User: The target is the DUF2399 domain-containing protein from Holdemania filiformis, possibly one domain of it: MHPGWQGFAEQAEPFSVTLSNVLNVERIESAAQFVIIENPSIFERLSAELRHQKRSDISLMCSEGQPNLCVWQLLRRVDKTNTQMWYCGDFDPEGLQMAQRMLRRCLGLKLWHYEVQDYVKALSNKSFNARRRRILESCGCGELAAIQHRMLQDQRCGYQEKLLEDYLKFDFH
The starting binder is a 66-residue minibinder: MTREERREEVREVFREIRREGASPEDLETFFRLLPVLFAVLGSRESPEALRELREELEREVEEDRR

Modelled complex:
């Protein structure tokens, strides 16, 4: 088999420009992990590291906010494969709202570096207004309850950028 | 899944998002993600095959707008 030939067509394909938000898409169903990352800067950093390590067992996707109808249909198909889905994002009201939607729509999906200790490590001095607080108040289902409670106490956002060193270990538990 | 079954699944995704009220921007996203959708379904389609499918589906949109 010719390993270098195997990847050639994917990278040379003109219309694959729409794949800028997805890494290692060649055989998503055979990858061990599929990670959805909300923050584009984090997506870029992890993508660069996976390419440097030449890892093909992890696929990444950047959601860049709210998935549209097409992206949800795509995620449903990934959820039916043997690949483990993961989600990580910022710790703000909209971030927890997205995490809750992911958990509800993708039953096999797990959160990645998105627990109370991660929020504490990611803390910033940015707060959120009353309208955003109301969003947060609706986002405490299941495993999000502890993070939601702590965020309602602290009234501060947390940022994914502060977890970069943790992400770069590519540990999935 | 056969090639024809994958193509039909992709057509069904397109029709479903249209039934759910897809905007022109949503449809453009669908076309940009076609290679990813096929990859998830287990195949890598040629650029020509993807272009032909896009043209087919775009004709459906134009015919429905009459």
């Amino acid at each position: 088999m010719h390993p270098g030939w195997q990847g050639f067509a994917e990278q040379a394909e003109p219309f694959s420009v729409t794949l800028s938000n997805v890494l290692n898409v060649e055989r998503i169903e055979s990858a061990a992990q599929f990670v959805i990352i909300e923050n584009p800067s984090i997506f870029e950093r992890l993508s660069a590291e996976l390419r440097h390590q030449k890892r093909s067992d992890i696929s990444l996707m950047c959601s860049e906010g709210q998935p549209n109808l097409c992206v949800w249909q795509l995620l449903r198909r990934v959820d039916k494969t043997n690949t483990q889905m993961w989600y990580c994002g910022d710790f703000d009201p909209e971030g927890l709202q997205m995490a809750q939607r992911m958990l509800r729509r993708c039953l096999g999906l797990k959160l990645w570096h998105y627990e109370v200790q991660d929020y504490v490590k990611a803390l910033s001095n940015k707060s959120f207004n009353a309208r955003r607080r109301r969003i947060l108040e609706s986002c405490g289902c299941g495993e999000l309850a502890a993070i939601q409670h702590r965020m309602l106490q602290d009234q501060r956002c947390g940022y994914q950028e502060k977890l970069l060193e943790d992400y770069l270990k590519f540990d999935f538990h | 899944m056969t090639r024809e079954e994958r193509r039909e699944e992709v057509r069904e995704v397109f029709r479903e998002i249209r039934r759910e009220g897809a905007s022109p921007e949503d449809l453009e996203t669908f076309f940009r993600l076609l290679p990813v959708l096929f990859a998830v379904l287990g195949s890598r389609e040629s650029p020509e095959a993807l272009r032909e499918l896009r043209e087919e589906l775009e004709r459906e949109v134009e015919e429905d707008r009459r």
Where on the target does it sit, and how is it held?

Reply: It covers a mostly greasy strip of the target: helix residues Leu69, Cys70, Val71, Leu74 and Val78, with Ile28 nearby and the loop residues Trp5, Phe15, Leu19 and Val25 at the edges. Charge frames the strip, with Arg76 and Arg77 basic and Glu26 acidic. The binder lays two helices there. From helix 1, Val13 contacts the target's Gln73, Ile17 and Glu20 contact Leu69, and Glu9 forms a salt bridge with Arg77. From helix 2, Phe30 and Leu33 cover Cys70, while Val36, Ala39 and Val40 reach Val25, Ile28, Leu74, Arg77 and Val78. In the loop beyond, Arg44 pairs with Glu10 and Glu26. All of this, poses and rankings alike, comes from a structure prediction model; no assay has measured any of it.

User: The first variant puts leucine in place of Ala22, leucine in place of Phe30 and glycine in place of Ser46. How does it fare?

Reply: It is far inferior by the score, and the model no longer places the binder with confidence. Before the swaps, Phe30 lies against the target's Cys70, Ala22 only grazes Leu69, and Ser46 has no steady contact. Losing the aromatic ring at 30 may matter, but the three swaps can't be separated.

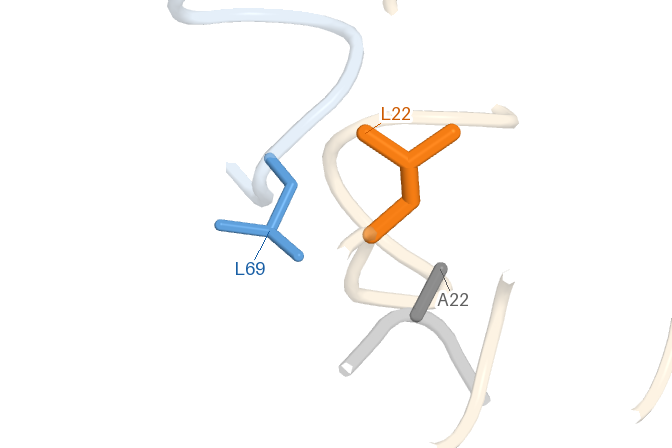
Leucine in place of Ala22, with the old side chain gray, the new one orange and the target's Leu69 blue. In every panel, a dashed line is a polar contact in that particular model; a bond that most other predictions lack is treated as absent in the text.

User: Next, on the same starting design, valine replaces Leu37, aspartate replaces Ala39 and tyrosine replaces Glu45. What happens?

Reply: This variant, too, is far inferior by the score, with no trustworthy placement. Leu37 had a faint contact with the target's Leu74, Ala39 sat against Val25, and Glu45 touched nothing steadily. A likely factor is aspartate, which brings a charge to a spot facing greasy Val25.

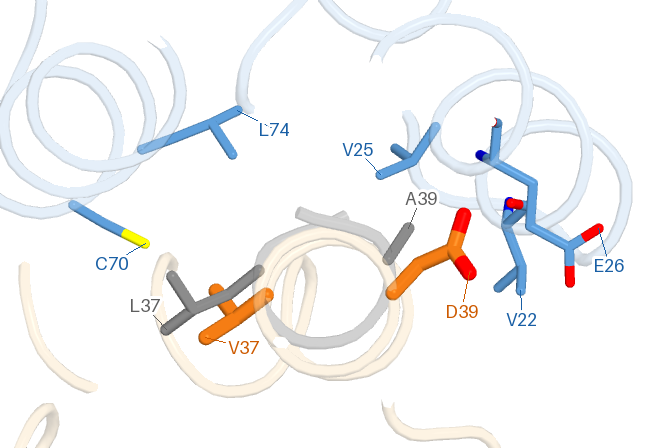
Aspartate in place of Ala39 and valine in place of Leu37, near the target's Val25, Cys70 and Leu74.

User: Now three swaps on helix 1: leucine in place of Glu9, leucine in place of Val13 and asparagine in place of Glu20. Better or worse?

Reply: By the score it is far inferior, and the predicted complex is lost. Glu9 had been paired with the target's Arg77, Val13 lay on Gln73, and Glu20 lay along Leu69. Leucine at 9 cannot keep a salt bridge, which probably contributes, though the other two swaps may share the blame.

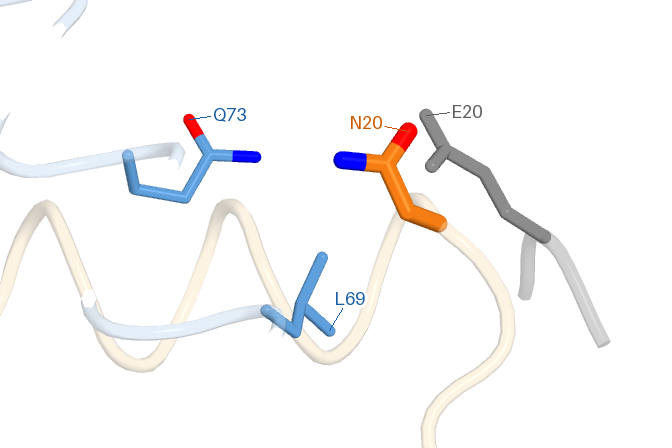
Asparagine in place of Glu20, near the target's Leu69 and Gln73.

User: What of proline in place of Glu16, leucine in place of Ile17 and leucine in place of Ala39?

Reply: Far inferior by the score, again without a dependable pose. Glu16 barely met the target's Gln73, Ile17 covered Leu69, and Ala39 covered Val25. Proline in the middle of helix 1 is the natural suspect, since it tends to break helices, but the bulkier side chain at 39 is not cleared.

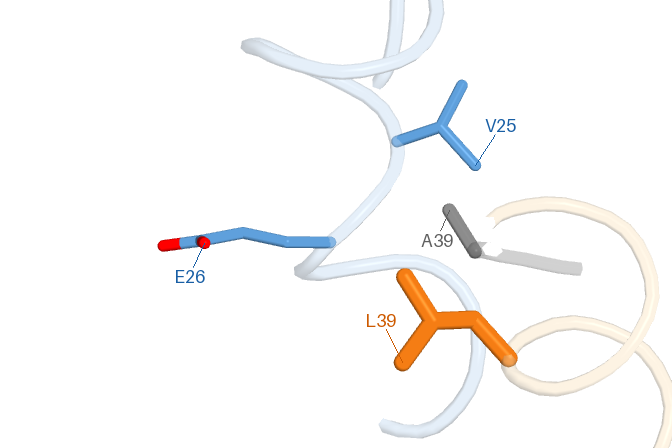
Leucine in place of Ala39, near the target's Val25 and Glu26.

User: The next variant has leucine in place of Phe30, asparagine in place of Arg44 and arginine in place of Glu45. Does moving the positive charge along by one work?

Reply: No: the variant is far inferior by the score, and the model finds no convincing placement. Arg44 had bridged to the target's Glu10 and Glu26, and neutral asparagine cannot do that. Phe30 also gives up its ring over Cys70, so the loss can't be pinned on the loop alone.

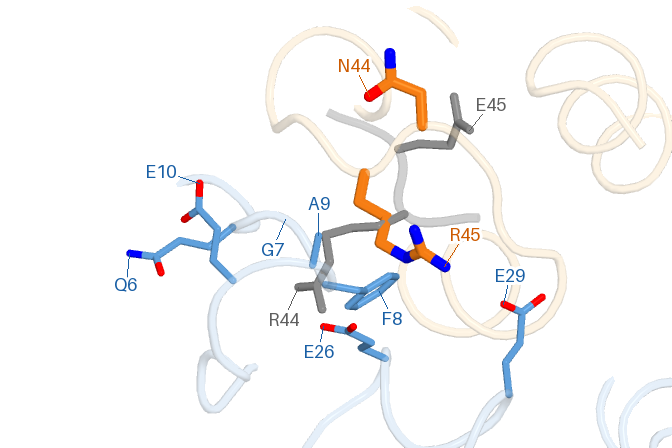
Arginine in place of Glu45 and asparagine in place of Arg44, near the target's Glu10 and Glu26.

User: Still on the starting design: isoleucine in place of Val13, glutamate in place of Asp26 and phenylalanine in place of Leu37. What does that do?

Reply: It is superior by the score and becomes the best design so far, carrying all three swaps forward. Ile13 now reaches the target's Arg77 as well as Gln73. Glu26, at the start of helix 2, rests on Asn68 and Leu69 and hydrogen-bonds to the backbone of Leu69, where Asp26 made only light contact. Phe37 covers Cys70, Gln73 and Leu74. The binder shifts, and Leu33 loses Cys70 while Val40 loses Leu74. Larger side chains filling more of the surface would fit the gain.

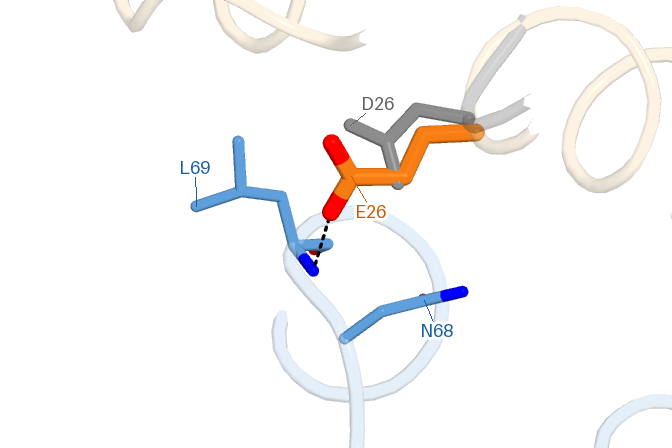
Glutamate in place of Asp26, near the target's Asn68 and Leu69.

User: Building on that, isoleucine replaces Glu9, leucine replaces Ile13 and glutamate replaces Arg51 in helix 3. How does it rank?

Reply: Far inferior by the score, with the confident pose gone. Glu9 had been bridged to the target's Arg77, Ile13 lay on Gln73 and Arg77, and Arg51 had no steady contact. Trading the acid at 9 for a greasy side chain removes a charge pair, a plausible part of the damage.

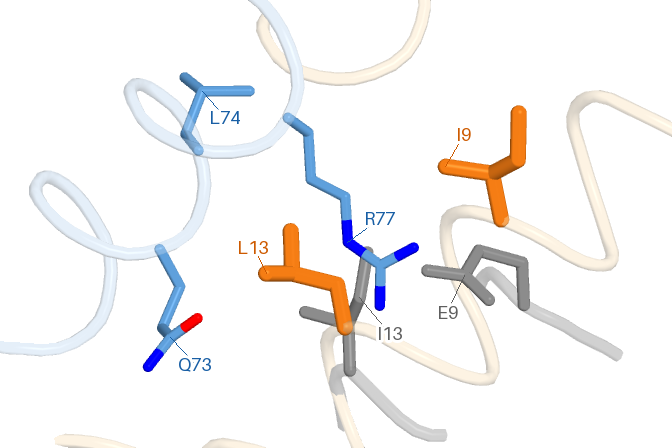
Leucine in place of Ile13 and isoleucine in place of Glu9, near the target's Gln73 and Arg77.

User: Now leucine in place of Ile17, leucine in place of Thr29 and tyrosine in place of Phe31. The last two sit on helix 2. And the result?

Reply: This one is superior by the score, so it becomes the best design so far with all three swaps kept. Leu17 adds the target's Cys70 to its contacts with Leu69 and Gln73. Leu29 stays on Cys70, now with a fully greasy side chain, while residue 31 touches nothing steadily before or after. Elsewhere, Glu16 gains a salt bridge with Arg77, and Glu20 gains one with Arg76 plus a hydrogen bond to Gln73; Val36 lets go of Val25. The added charge pairs may help, but no single swap can claim the gain.

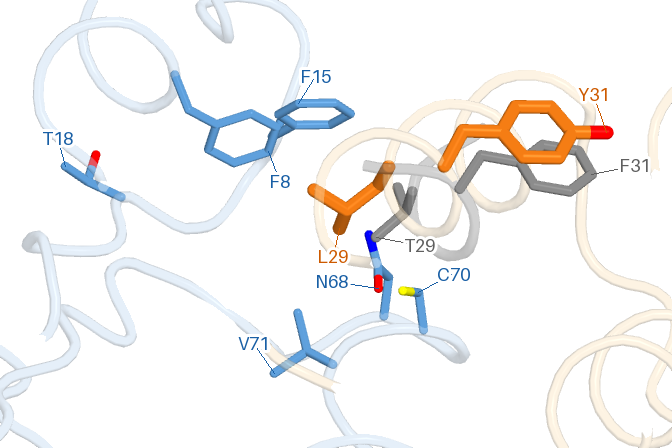
Leucine in place of Thr29 and tyrosine in place of Phe31, near the target's Phe15, Cys70 and Val71.

User: On this new best, tyrosine replaces Ile13, valine replaces Arg32 and tyrosine replaces Val36. Do the bigger rings help?

Reply: The variant is inferior by the score, though not by the widest margin. Tyr13 keeps the target's Arg77 and its backbone hydrogen-bonds to Gln73. Val32 still lies on Phe15, as Arg32 did. Tyr36 swaps Trp5 for Val25 while holding Leu74. Meanwhile Glu9 loses its salt bridge with Arg77, Glu16 its hydrogen bond to Gln73, and Leu17 its hold on Gln73. Those losses on helix 1 probably outweigh what the rings bring.

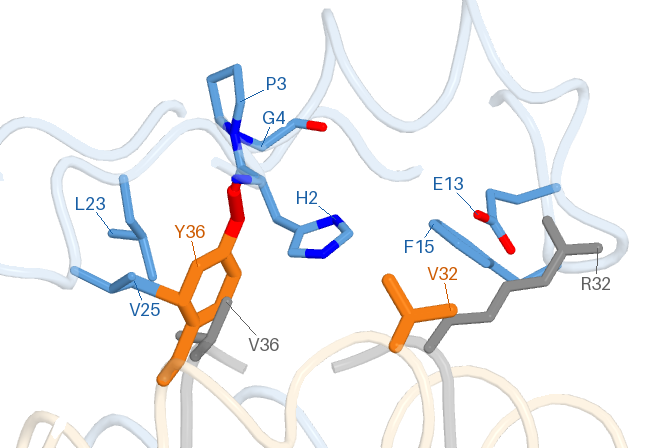
Tyrosine in place of Val36 and valine in place of Arg32, near the target's Phe15 and Val25.

User: What about serine in place of Leu17, tryptophan in place of Glu28 and alanine in place of Phe37?

Reply: Far inferior by the score, and the predicted placement falls apart. Leu17 had covered the target's Leu69, Cys70 and Gln73, and Phe37 had covered Cys70, Gln73 and Leu74; Glu28 had no steady contact. Two large greasy side chains shrink at once over the same patch, which likely costs a good deal of buried surface.

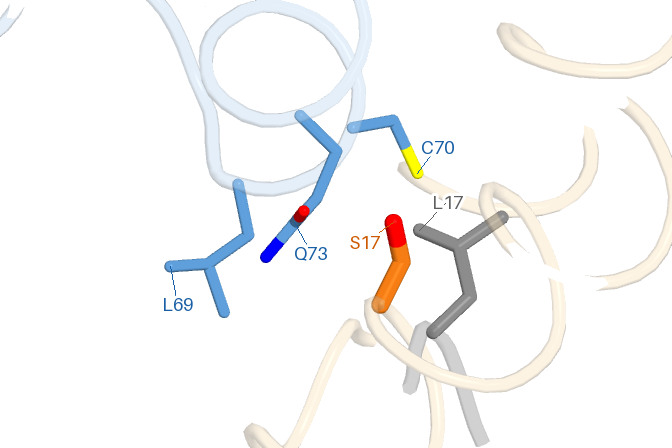
Serine in place of Leu17, near the target's Leu69, Cys70 and Gln73.

User: Next come phenylalanine in place of Arg32, tyrosine in place of Gly42 and arginine in place of Ser43, the last two in the loop after helix 2.

Reply: By the score this is far inferior. Phe32 loses the contact Arg32 had with the target's Phe15, and the loop swaps only graze Glu26. The pose moves: Leu41 gains Arg77, but Glu9 loses its salt bridge there and Val40 its contact. The lost charge pair fits the drop, yet these contacts don't say which swap sets it off.

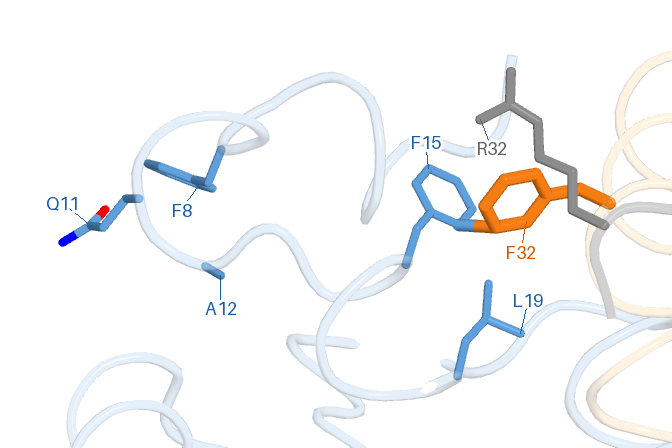
Phenylalanine in place of Arg32, near the target's Phe15 and Leu19.

User: And tryptophan in place of Glu28, methionine in place of Arg32 and asparagine in place of Phe37?

Reply: Far inferior by the score. Trp28 finds no steady contact, just like Glu28. Met32 trades the target's Phe15 for a faint touch on Leu19, and Asn37 keeps only a trace of Leu74. The pose shifts: the backbone of Ile13 gains a hydrogen bond to Gln73, but Glu16 and Glu20 lose theirs, and Val40 leaves Val78. Small, polar asparagine is probably a poor stand-in for a ring on this greasy patch.

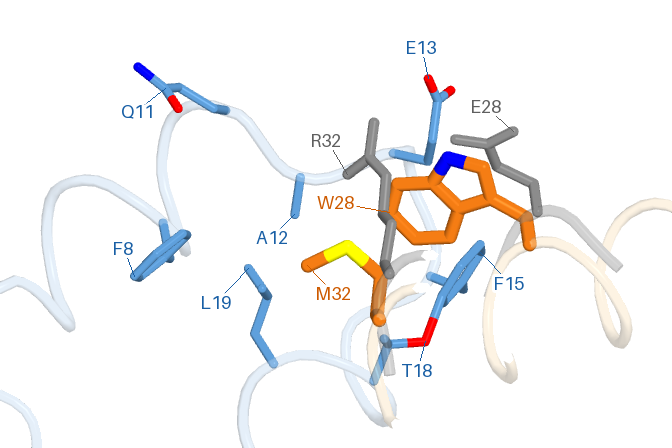
Methionine in place of Arg32 and tryptophan in place of Glu28, near the target's Phe15 and Leu19.

User: Then glutamine in place of Leu17, alanine in place of Arg32 and histidine in place of Phe37?

Reply: It is far inferior by the score, with no reliable pose. Leu17 and Phe37 had shared the target's Cys70 and Gln73, and Arg32 had lain on Phe15. Both replacements over Cys70 are more polar, which likely suits that surface badly.

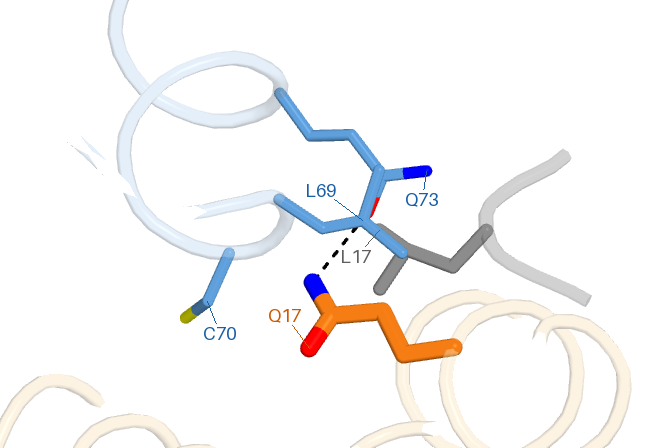
Glutamine in place of Leu17, near the target's Leu69, Cys70 and Gln73.

User: This time valine replaces Leu17, valine replaces Leu29 and glutamate replaces Leu33. Two of those stay greasy.

Reply: Even so, the variant is far inferior by the score, and the model loses its confident placement. Leu17 had spanned the target's Leu69, Cys70 and Gln73, Leu29 had covered Cys70, and Leu33 had sat on Leu19. Putting a charge against greasy Leu19 is a likely cost; the shorter valines may add to it.

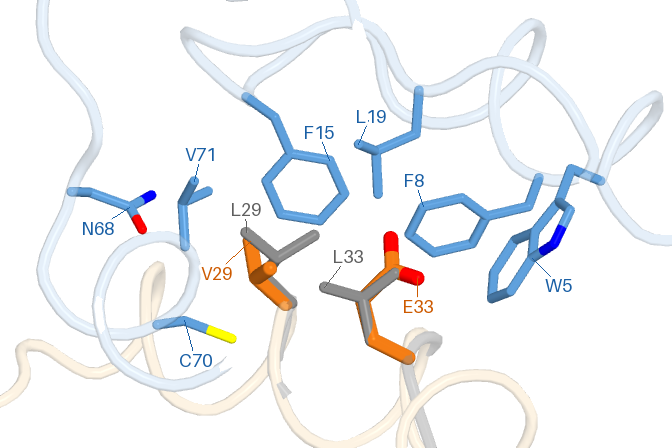
Glutamate in place of Leu33 and valine in place of Leu29, near the target's Leu19, Cys70 and Val71.

User: How about lysine in place of Ala22, glutamine in place of Glu25 and phenylalanine in place of Leu29?

Reply: Far inferior by the score, although Phe29 touches more of the target than Leu29 did: Asn68 and Val71 as well as Cys70. Lys22 and Gln25 make no steady contact. On helix 1, Glu16 loses its salt bridge with Arg77, Glu20 its hydrogen bond to Gln73, and Leu17 its hold on Gln73. Extra contact at 29 seems not to repay those losses.

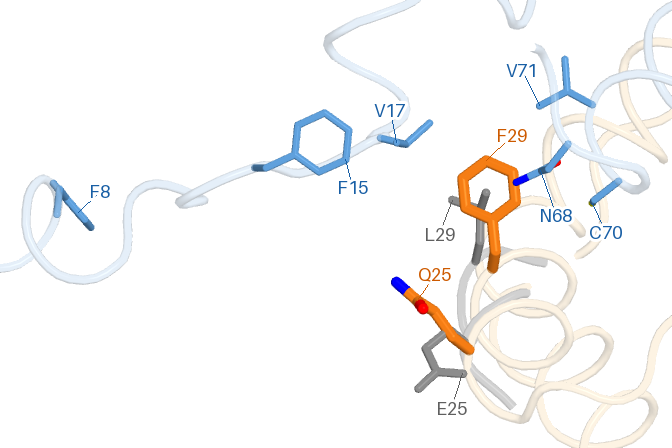
Phenylalanine in place of Leu29 and glutamine in place of Glu25, near the target's Asn68, Cys70 and Val71.

User: Now threonine in place of Ile13, tryptophan in place of Phe30 and leucine in place of Arg32.

Reply: The variant is far inferior by the score. Thr13 keeps only a backbone hydrogen bond to the target's Gln73, giving up the greasy contact with Gln73 and Arg77. Trp30 still covers Cys70, Leu32 barely meets Phe15, and Glu20 loses its hydrogen bond to Gln73. Threonine's smaller, more polar side chain may explain part of it, but the contacts alone don't account for so large a drop.

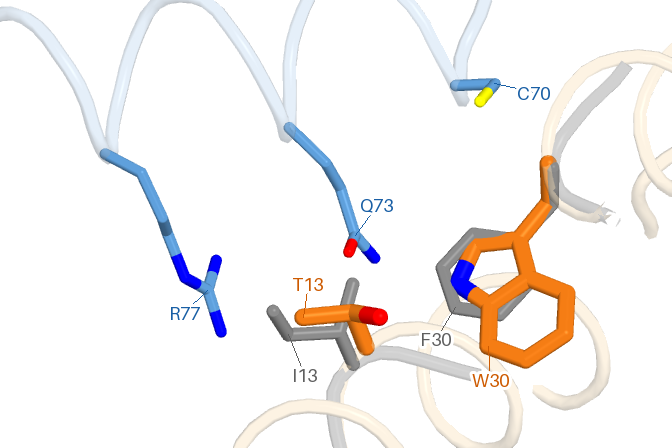
Threonine in place of Ile13 and tryptophan in place of Phe30, near the target's Cys70, Gln73 and Arg77.

User: What if serine replaces Glu16, tyrosine replaces Glu20 and histidine replaces Leu29?

Reply: Far inferior by the score. Glu16 and Glu20 had paired with the target's Arg77 and Arg76 and hydrogen-bonded to Gln73; Ser16 and Tyr20 keep only light touches on Gln73 and Leu69. His29 gives up Cys70 for a hydrogen bond to Asn68. The pose shifts, and Glu26 loses Leu69 altogether. Removing two acids that face two arginines is probably a large part of this.

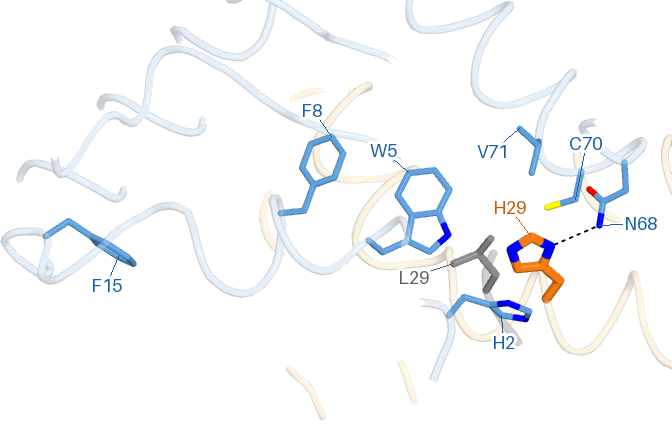
Histidine in place of Leu29, near the target's Asn68, Cys70 and Val71.

User: And methionine in place of Glu16, glutamine in place of Glu26 and tyrosine in place of Leu29?

Reply: It is inferior by the score, but less drastically. Met16 covers the target's Leu69 and Gln73 yet loses the salt bridge with Arg77, and Tyr29 adds Val71 to Cys70. Gln26 has no steady contact, so the hydrogen bond to the backbone of Leu69 is gone. With the pose shifted, Glu20 also loses Arg76 and Gln73. Added greasy contact apparently doesn't make up for the missing charge pairs.

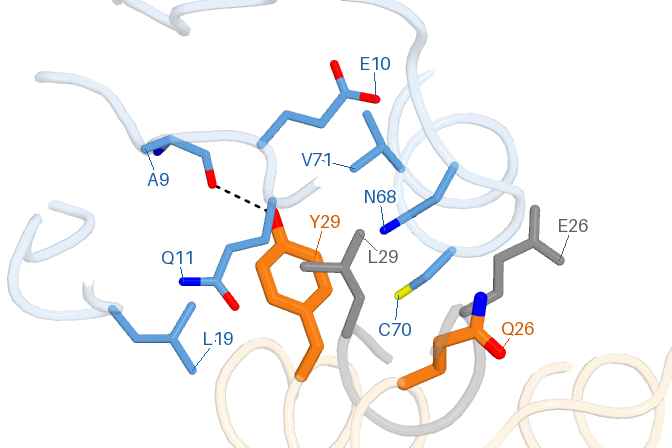
Tyrosine in place of Leu29 and glutamine in place of Glu26, near the target's Asn68, Cys70 and Val71.

User: So which design comes out on top?

Reply: The one holding Ile13, Leu17, Glu26, Leu29, Tyr31 and Phe37. It is far superior to the starting design by the score, and its interface is predicted with confidence: MTREERREEVREIFRELRREGASPEELELFYRLLPVFFAVLGSRESPEALRELREELEREVEEDRR

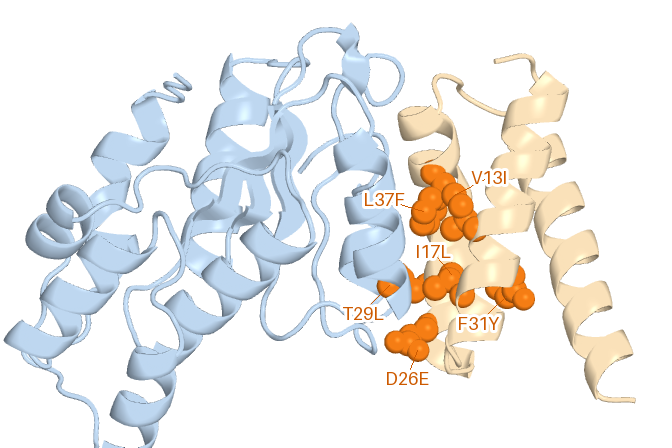
The whole final complex, target pale blue and binder pale orange, with the side chains that differ from the start as orange spheres.

User: What, then, does this target want from a binder?

Reply: The predictions favor a greasy core with acids along one side. Over the target's Leu69, Cys70, Gln73 and Leu74, they favor leucine at 17 and 29 and phenylalanine at 30 and 37. Every smaller or more polar replacement tried at 17 or 37 sits in a far inferior variant, and larger rings at 29 bring no gain. Isoleucine at 13 is the best seen, with leucine, threonine and tyrosine all in losing variants.

Glutamates at 9, 16 and 20 suit Arg76 and Arg77, and each variant that replaces one of them loses. Glutamate at 26 is favored for its hold on Leu69, and Arg44 for its charge opposite the target's Glu26. Arg32, against Phe15, is best left alone, since five greasy replacements all appear in losing variants.

What to avoid is charge facing the greasy spots, as at 33 and 39, and proline within helix 1. Since swaps always came in threes, these are leanings rather than proofs, and each deserves testing alone.